The target is an anti-sigma factor antagonist.

Target sequence: MQVIESGVEDLNLAALEGRLDTATVPAVEQDLLALVKGKGLVLDLSGVRFVSSAGLRVLLKAAKAARAGGSGFAACGLQPAVHEVFEIGGFLQIIPTFATRGEAIAALR

Starting binder sequence: NPNPNSPLARRLRRIIRRLRRRIQRLRRRILYGDEGAEEETEEEAEYFETDTQLLAAIYESGSEEAAAARALLAAA

Co-folded model of the target and the binder:
């Protein structure tokens, strides 16, 4: 997981790559939750080719934490198959998604 | 002119139904603490991974059959 400067004082930006699955989620879960609880988070998923149930679980936990803390949470760059998984699960109504980082940042400022 | 009864289309619909059930159960468990949302077993996790891998392969395929299957999904 790469934390990136968002250019916005109250907003974190992080990028994930590869897979979000049982093997990789433990390495990022705590950091992801801390980022969304501290201030808002834009999560760039353009490098993510695969999301398992464990990956979806951590994303749902982040969305829940953001709601509880009143911070924003958005995703961007979803690859087509990952986008379909979000559609199937009704995640697009829970996690606002955008084509680019810039659009997601603008939506959360 | 997608064929809704092709072997690939039928397989894709089964995968989507399985994924929908699994993901919506997970959603209820995490977001609402729904007691009816059971914990995922190791076997169920393997099927979920296999289903999502195949879905990804269909979306990455350039074949006419895969394109037709994706079109059927979009029409639903």
């Amino acid at each position: 997981m790469q934390v990136i400067e968002s250019g916005v004082e109250d907003l974190n930006l992080a990028a994930l790559e590869g897979r979000l699955d049982t093997a990789t989620v433990p390495a990022v879960e705590q950091d992801l939750l801390a980022l969304v609880k501290g201030k808002g988070l834009v999560l760039d998923l353009s490098g993510v080719r695969f999301v398992s149930s464990a990956g979806l679980r951590v994303l749902l936990k982040a969305a829940k934490a953001a709601r509880a803390g009143g911070s924003g949470f958005a995703a961007c760059g979803l690859q087509p198959a990952v986008h379909e998984v979000f559609e199937i699960g009704g995640f697009l109504q829970i996690i606002p998604t955008f084509a680019t980082r810039g659009e997601a940042i603008a939506a959360l400022r | 002119n997608p064929n809704p009864n092709s072997p690939l289309a039928r397989r894709l619909r089964r995968i989507i139904r399985r994924l929908r059930r699994r993901i919506q159960r997970l959603r209820r468990r995490i977001l609402y603490g729904d007691e009816g949302a059971e914990e995922e077993t190791e076997e169920e996790a393997e099927y979920f991974e296999t289903d999502t891998q195949l879905l990804a392969a269909i979306y990455e395929s350039g074949s006419e059959e895969a394109a037709a299957a994706r079109a059927l999904l979009a029409a639903a």

Every structure and outcome here comes from computer prediction, and none from a laboratory measurement.

## Variant 1

Q: Judge the R20M, E40K variant: does predicted binding to the target drop?

A: Yes, it drops. In the starting binder, Arg20 rests on target Ile88 and Glu40 hydrogen-bonds to target Ser53. The variant cannot be placed reliably on the target, so its contacts offer no explanation.

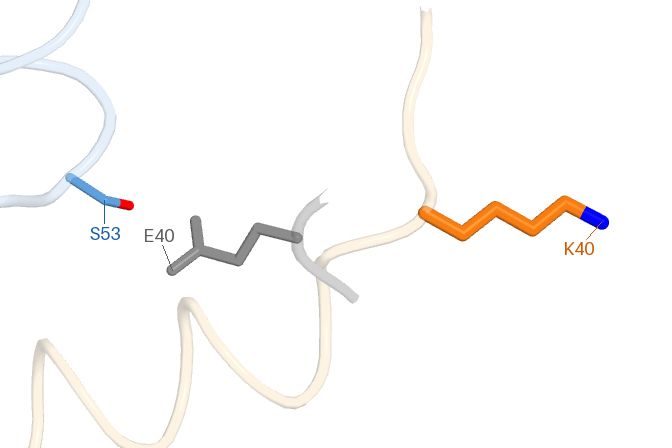
E40K near target Ser53, with the variant overlaid on the earlier pose (old side chain gray, new orange, target residues blue). The close-ups each come from a single predicted structure, whose polar contacts are dashed; the text goes by what most predictions agree on, which may be fewer bonds.

## Variant 2

Q: Verdict on I16T with R20L?

A: Predicted to be detrimental. Both first-helix positions still touch target Ile88. Threonine offers less nonpolar surface and leucine removes a charge, but the contacts do not explain the loss.

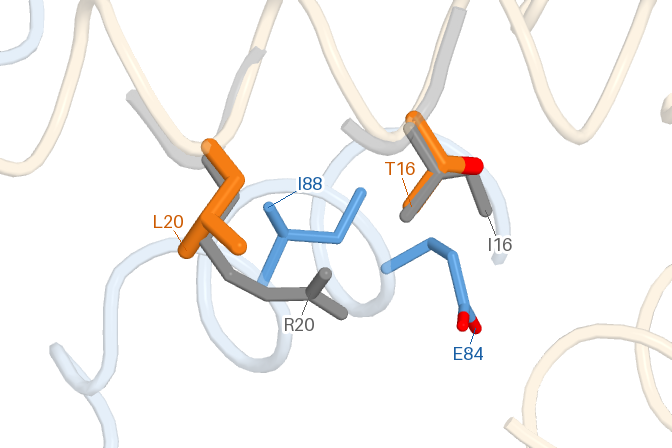
I16T and R20L beside target Glu84 and Ile88.

## Variant 3

Q: Could you tell me whether L19F with E40K is predicted to bind more tightly or more loosely?

A: More loosely. Binder Leu19 normally meets target Ile88, but this variant has no dependable placement. E40K, which reverses a charge in a binder loop, is again a suspect, though never tested alone.

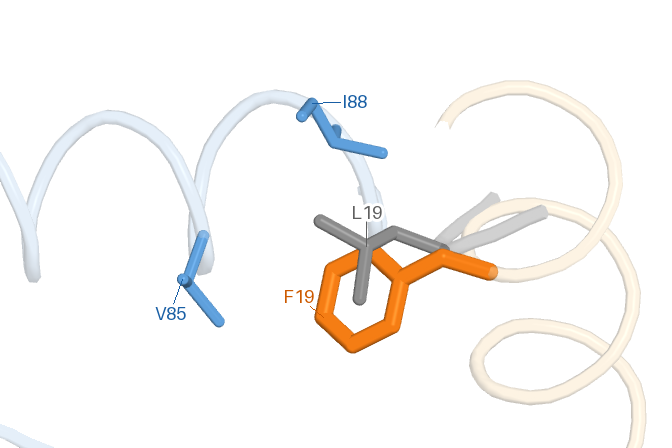
L19F beside target Val85 and Ile88.

## Variant 4

Q: With F48Q and Y59V, would the modelled binder hold the target more firmly?

A: No, less firmly, and its position becomes uncertain. Both aromatic rings lie on the binder's second helix: Phe48 covers target Ser52 and Ser53, while Tyr59 covers target Pro80, Ala81 and Glu84, hydrogen-bonding to the last. Losing both may leave that helix poorly anchored.

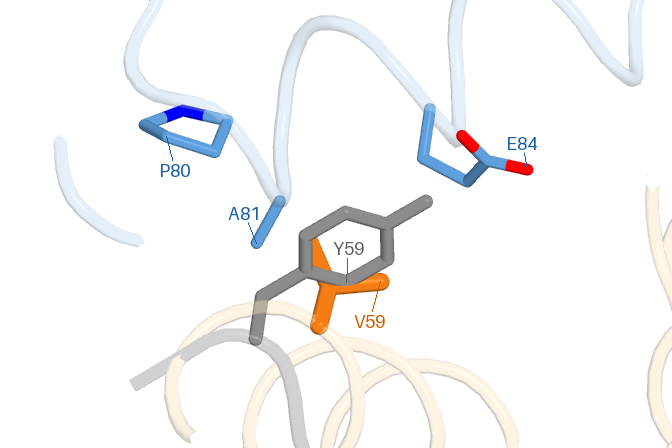
Y59V beside target Pro80, Ala81 and Glu84.

## Variant 5

Q: Is the R27I variant predicted to bind more tightly than the starting binder?

A: Yes, far more tightly. Arg27, on the binder's first helix, lies against target Leu60, Phe91 and Ile94 and hydrogen-bonds to the target's Gly89 backbone. Isoleucine gives up that bond but keeps all three hydrophobic partners, probably suiting them better because it brings no charge to bury. Binder Arg20 also gains a hydrogen bond to target Ile88's backbone. This becomes the working design.

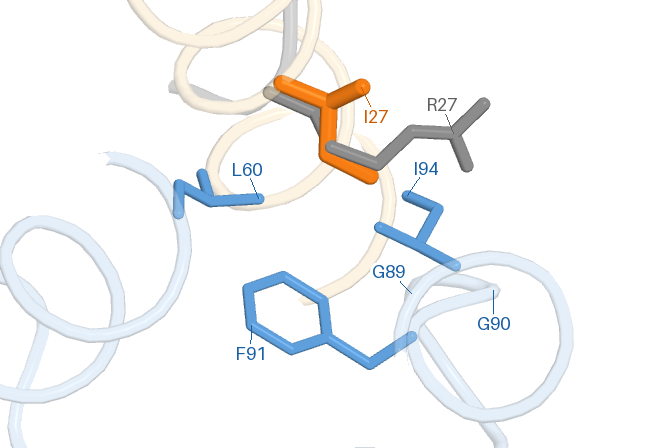
R27I among target Leu60, Gly89, Gly90, Phe91 and Ile94.

## Variant 6

Q: Judge Y32R, T52Y and L73D together: does computed binding drop?

A: Yes, it drops. Binder Tyr52 keeps threonine's contact with target Phe50, and adds target Val85 and a hydrogen bond to target Arg49's backbone. However, the binder loses Tyr32's faint touch on target Arg67 and Leu73's contact with target Glu84. Asp73 may be repelled by that glutamate.

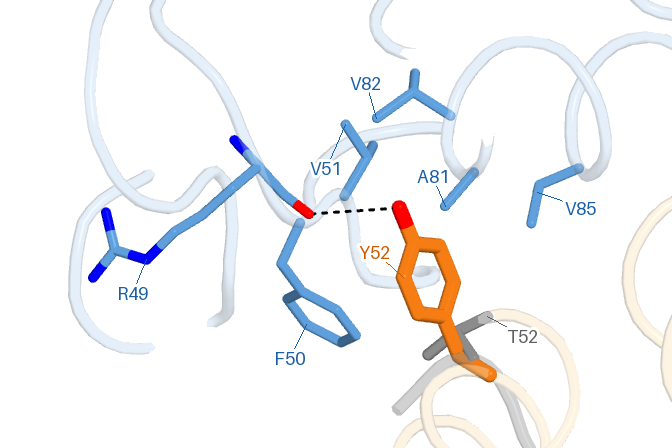
T52Y near target Arg49, Phe50 and Val85.

## Variant 7

Q: Verdict on L55W with L73R?

A: Strongly detrimental in the prediction. Both binder leucines touch target Glu84. Their replacements also reach target Ile88, and Arg73 forms salt bridges with target Glu84 and Glu87. These gains do not explain the outcome, though the larger side chains may crowd the site.

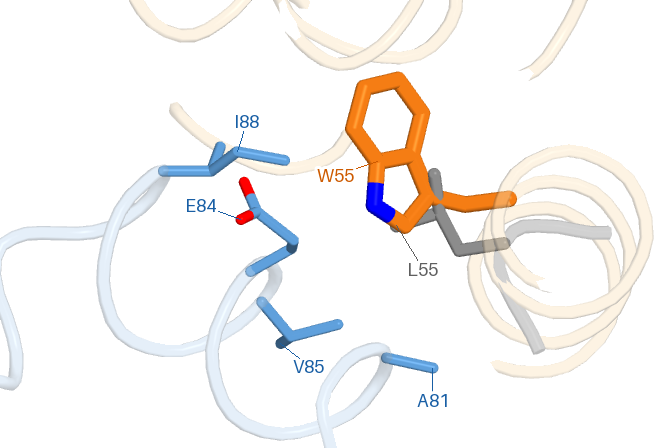
L55W beside target Ala81, Glu84, Val85 and Ile88.

## Variant 8

Q: Would you say whether L26F, I30T and L31M make modelled binding tighter or looser?

A: Much looser. Binder Phe26 keeps target Ser53 but loses leucine's contacts with target Leu56 and Arg57. Thr30 keeps target Leu60 but loses target Arg57 and Lys61, whereas Met31 retains leucine's partners and adds Leu60. Thinner packing along this target helix is a plausible cause.

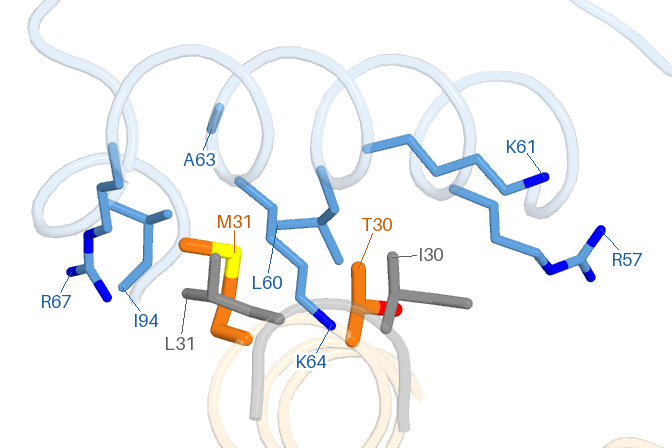
L31M and I30T near target Arg57, Leu60, Lys61, Lys64 and Ile94.

## Variant 9

Q: Given I23G and E49K, would the binder be expected to grip more firmly?

A: No, about as firmly as before. Binder Gly23 loses target Leu56 and only grazes target Gly89 and Phe91, while Lys49 gives up a salt bridge with target Arg19. The contacts do not explain this tolerance. Neither substitution is kept.

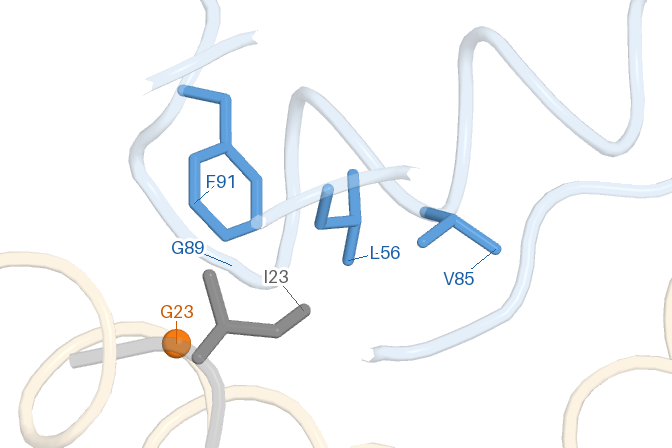
I23G near target Leu56, Val85, Gly89 and Phe91.

## Variant 10

Q: Is the R22F, Q53E, L55V variant predicted to bind more tightly than the working design?

A: Yes, more tightly. Binder Phe22 meets target Ser53, where arginine had no lasting contact. Binder Glu53 stays against target Phe50 and adds a salt bridge with target Arg19. Val55 touches target Ala81 and Val85 as well as Glu84. Any of these could help, and all three enter the working design.

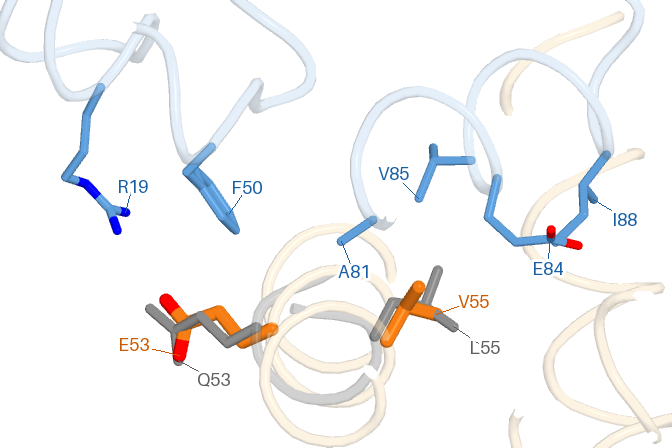
L55V and Q53E near target Arg19, Phe50, Ala81, Glu84 and Val85.

## Variant 11

Q: Judge F22Y with F48I: does predicted binding drop?

A: Yes, sharply. Binder Tyr22 still meets target Ser53, but Ile48 loses the ring's contacts with target Ser52, Ser53 and Leu56. Binder Thr52 and Val55 also leave target Val85, suggesting a looser second helix.

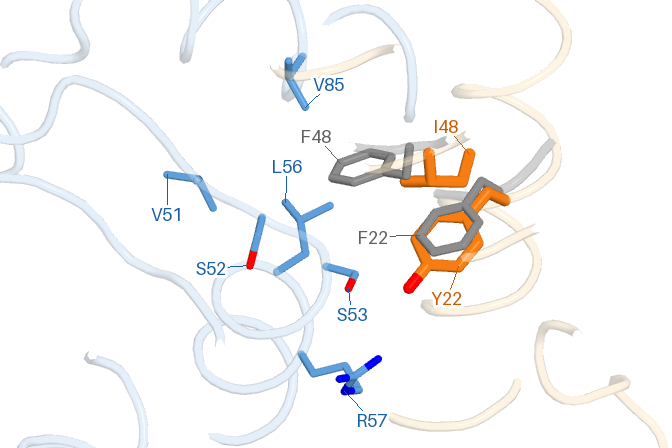
F48I and F22Y near target Ser52, Ser53 and Leu56.

## Variant 12

Q: Verdict on F48T alone?

A: Detrimental, as computed. Threonine only brushes target Ser53, leaving target Ser52 and Leu56 behind. This isolates the value of binder Phe48, whose large ring apparently spans a gap that shorter side chains cannot.

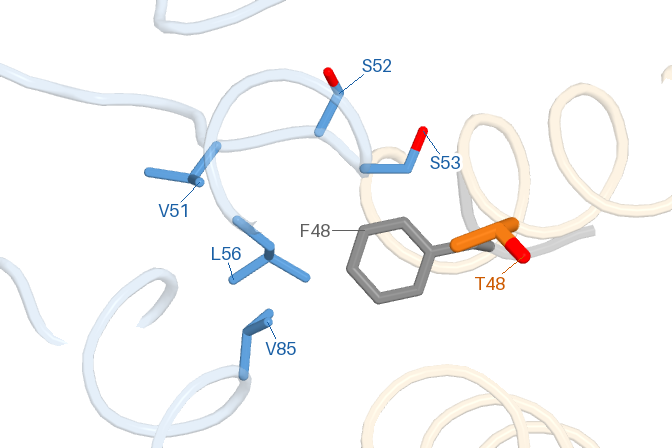
F48T beside target Ser52, Ser53 and Leu56.

## Variant 13

Q: Could you tell me whether F22Y, L31S and E53D tighten or loosen predicted binding?

A: They loosen it greatly. Binder Tyr22 adds a hydrogen bond to target Ser53. Ser31, however, trades leucine's packing against target Ala63, Lys64, Arg67 and Ile94 for a backbone hydrogen bond to Arg67. Binder Asp53 loses the salt bridge with target Arg19, probably because it is too short.

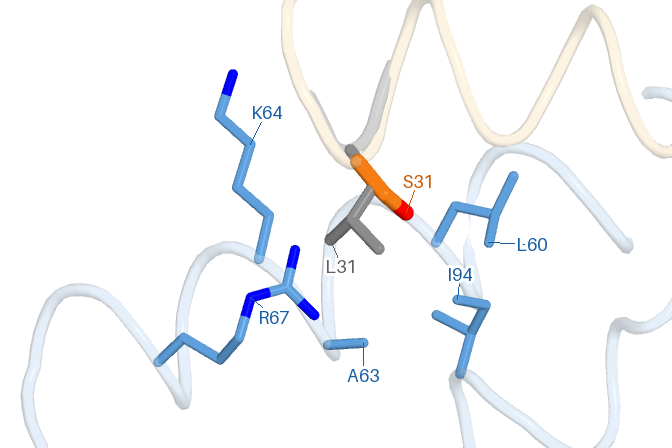
L31S near target Ala63, Lys64, Arg67 and Ile94.

## Variant 14

Q: With F22L, I23L and L26F, would the modelled hold be firmer?

A: No, far weaker. Binder Leu22 loses target Ser53, and Leu23 loses target Val85. As in variant 8, Phe26 meets Ser53 but leaves target Leu56 and Arg57, hinting that a ring fits poorly in leucine's place.

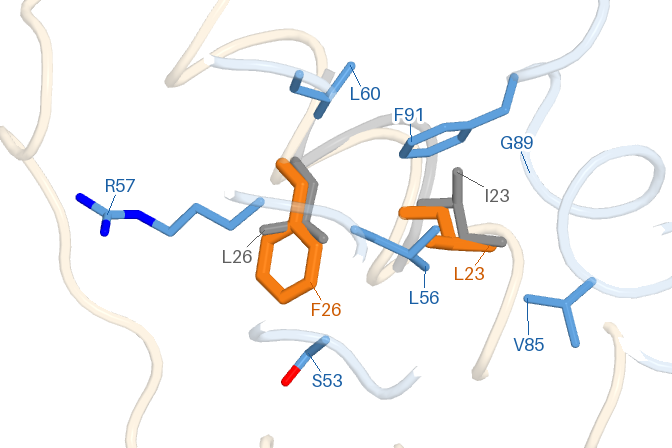
I23L and L26F near target Ser53, Leu56, Arg57 and Val85.

## Variant 15

Q: Is the R20P variant predicted to bind more tightly than the working design?

A: No, far less tightly. The hydrogen bond from binder Arg20 to target Ile88's backbone disappears, the binder shifts, and its Ile16 and Thr52 lose target Ile88 and Phe50, respectively. Proline lacks the backbone hydrogen that a helix needs, so it may also distort the first helix.

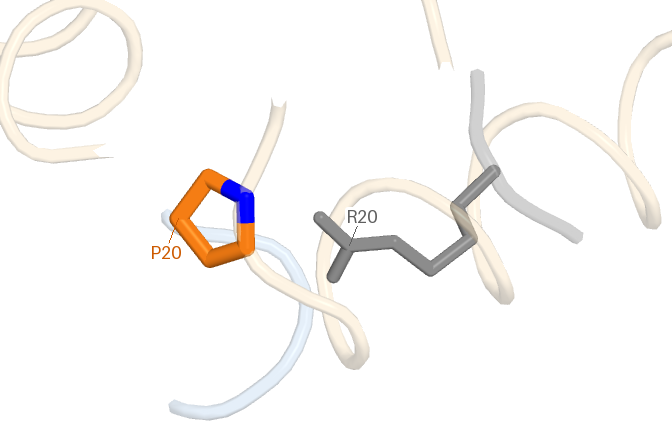
R20P with the old binder overlaid on the new pose, and no target residue close enough to draw.

## Variant 16

Q: Judge P2L with E49D: does computed binding drop?

A: No, it climbs. Binder position 2, in a loop, makes no lasting target contact either way. Binder Glu49 only skims target Arg19, Phe50 and Ser52, whereas the shorter aspartate sits against Ser52 and hydrogen-bonds to target Ser53's side chain and backbone. Those bonds are the likelier cause, although E49D is not tested alone. Both substitutions join the working design.

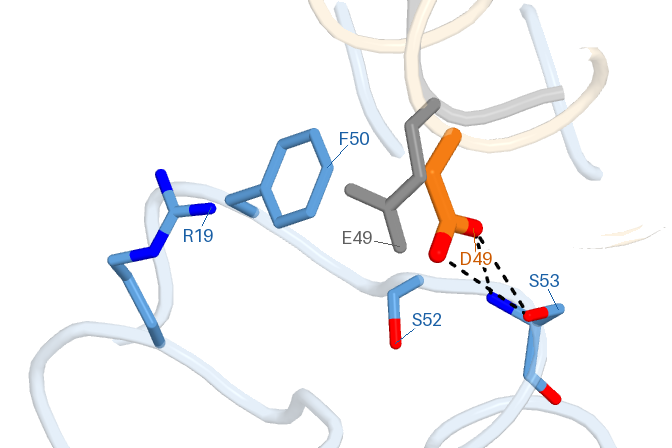
E49D near target Arg19, Phe50, Ser52 and Ser53.

## Variant 17

Q: Verdict on I27A, E40Q and Y59V?

A: Predicted to be detrimental. Binder Ala27 keeps target Leu60 but no longer reaches target Phe91 or Ile94. Neutral Gln40 loses the salt bridge that Glu40 now makes with target Arg57. Val59 retains tyrosine's partners, so the contacts point more toward the other two substitutions.

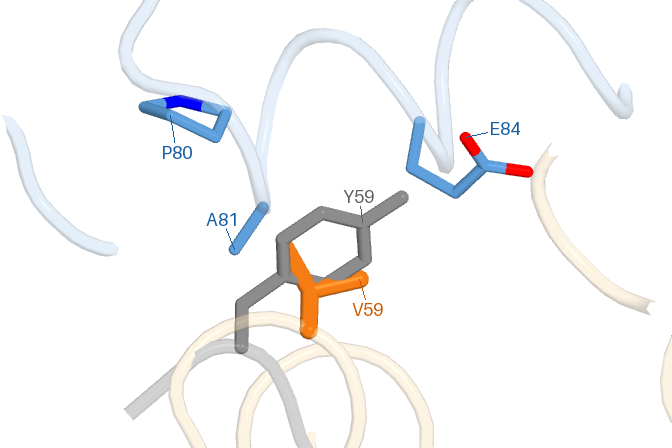
Y59V against target Pro80, Ala81 and Glu84.

## Variant 18

Q: Would you say whether L19W, F22D and A74Y make predicted binding tighter or looser?

A: Much looser. Binder Trp19 extends beyond target Ile88 to Val85 and Gly89, and Tyr74 hydrogen-bonds to target Glu84. But Asp22 loses target Ser53, and binder Ile23, Leu26 and Phe48 each lose a partner. The added bulk or the missing ring may unsettle the packing.

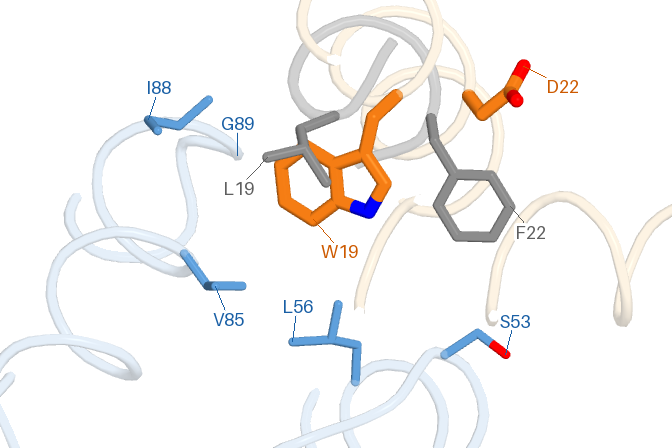
L19W and F22D near target Ser53, Val85, Ile88 and Gly89.

## Variant 19

Q: With I30V, would the binder be expected to hold on more firmly?

A: No, about as firmly as before. Valine, one carbon smaller, loses target Arg57 but keeps target Leu60 and Lys61, which seems to be enough. The substitution is not kept.

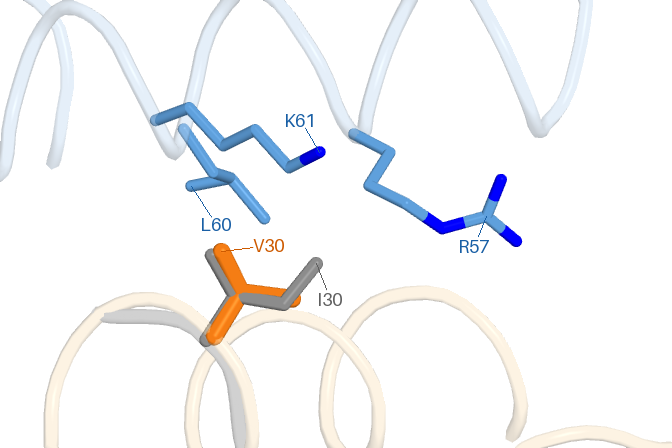
I30V beside target Arg57, Leu60 and Lys61.

## The final design

The best design is variant 16, carrying P2L, R22F, R27I, E49D, Q53E and L55V. It has a confidently modelled interface and is predicted to bind far better than the starting binder.

Final sequence: NLNPNSPLARRLRRIIRRLRRFIQRLIRRILYGDEGAEEETEEEAEYFDTDTELVAAIYESGSEEAAAARALLAAA

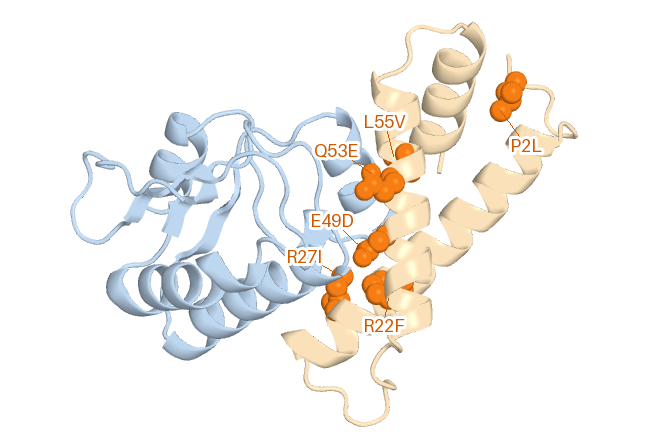
The final complex, with the target pale blue, the binder pale orange and the side chains that differ from the start as orange spheres.

## What this target wants

The predictions most clearly favor a branched hydrophobic side chain at binder position 27, against target Leu60, Phe91 and Ile94, and a large ring at position 48, over target Ser52, Ser53 and Leu56. They also favor keeping Arg20, which bonds to target Ile88's backbone. Binder position 30 accepts isoleucine or valine.

Combined substitutions give less certain support to the binder's Leu26 and Leu31 along the target's Leu56 to Arg67 stretch, Phe22 at target Ser53 and a compact Val55 at target Val85. Acidic side chains appear useful when their length suits the partner: binder Asp49 for target Ser53, Glu53 for target Arg19 and Glu40 for target Arg57.

The predictions argue against proline at binder position 20 and smaller side chains at 48. More tentatively, they disfavor lysine at 40 and bulky rings at 19, 26 and 55, even where those rings add contacts.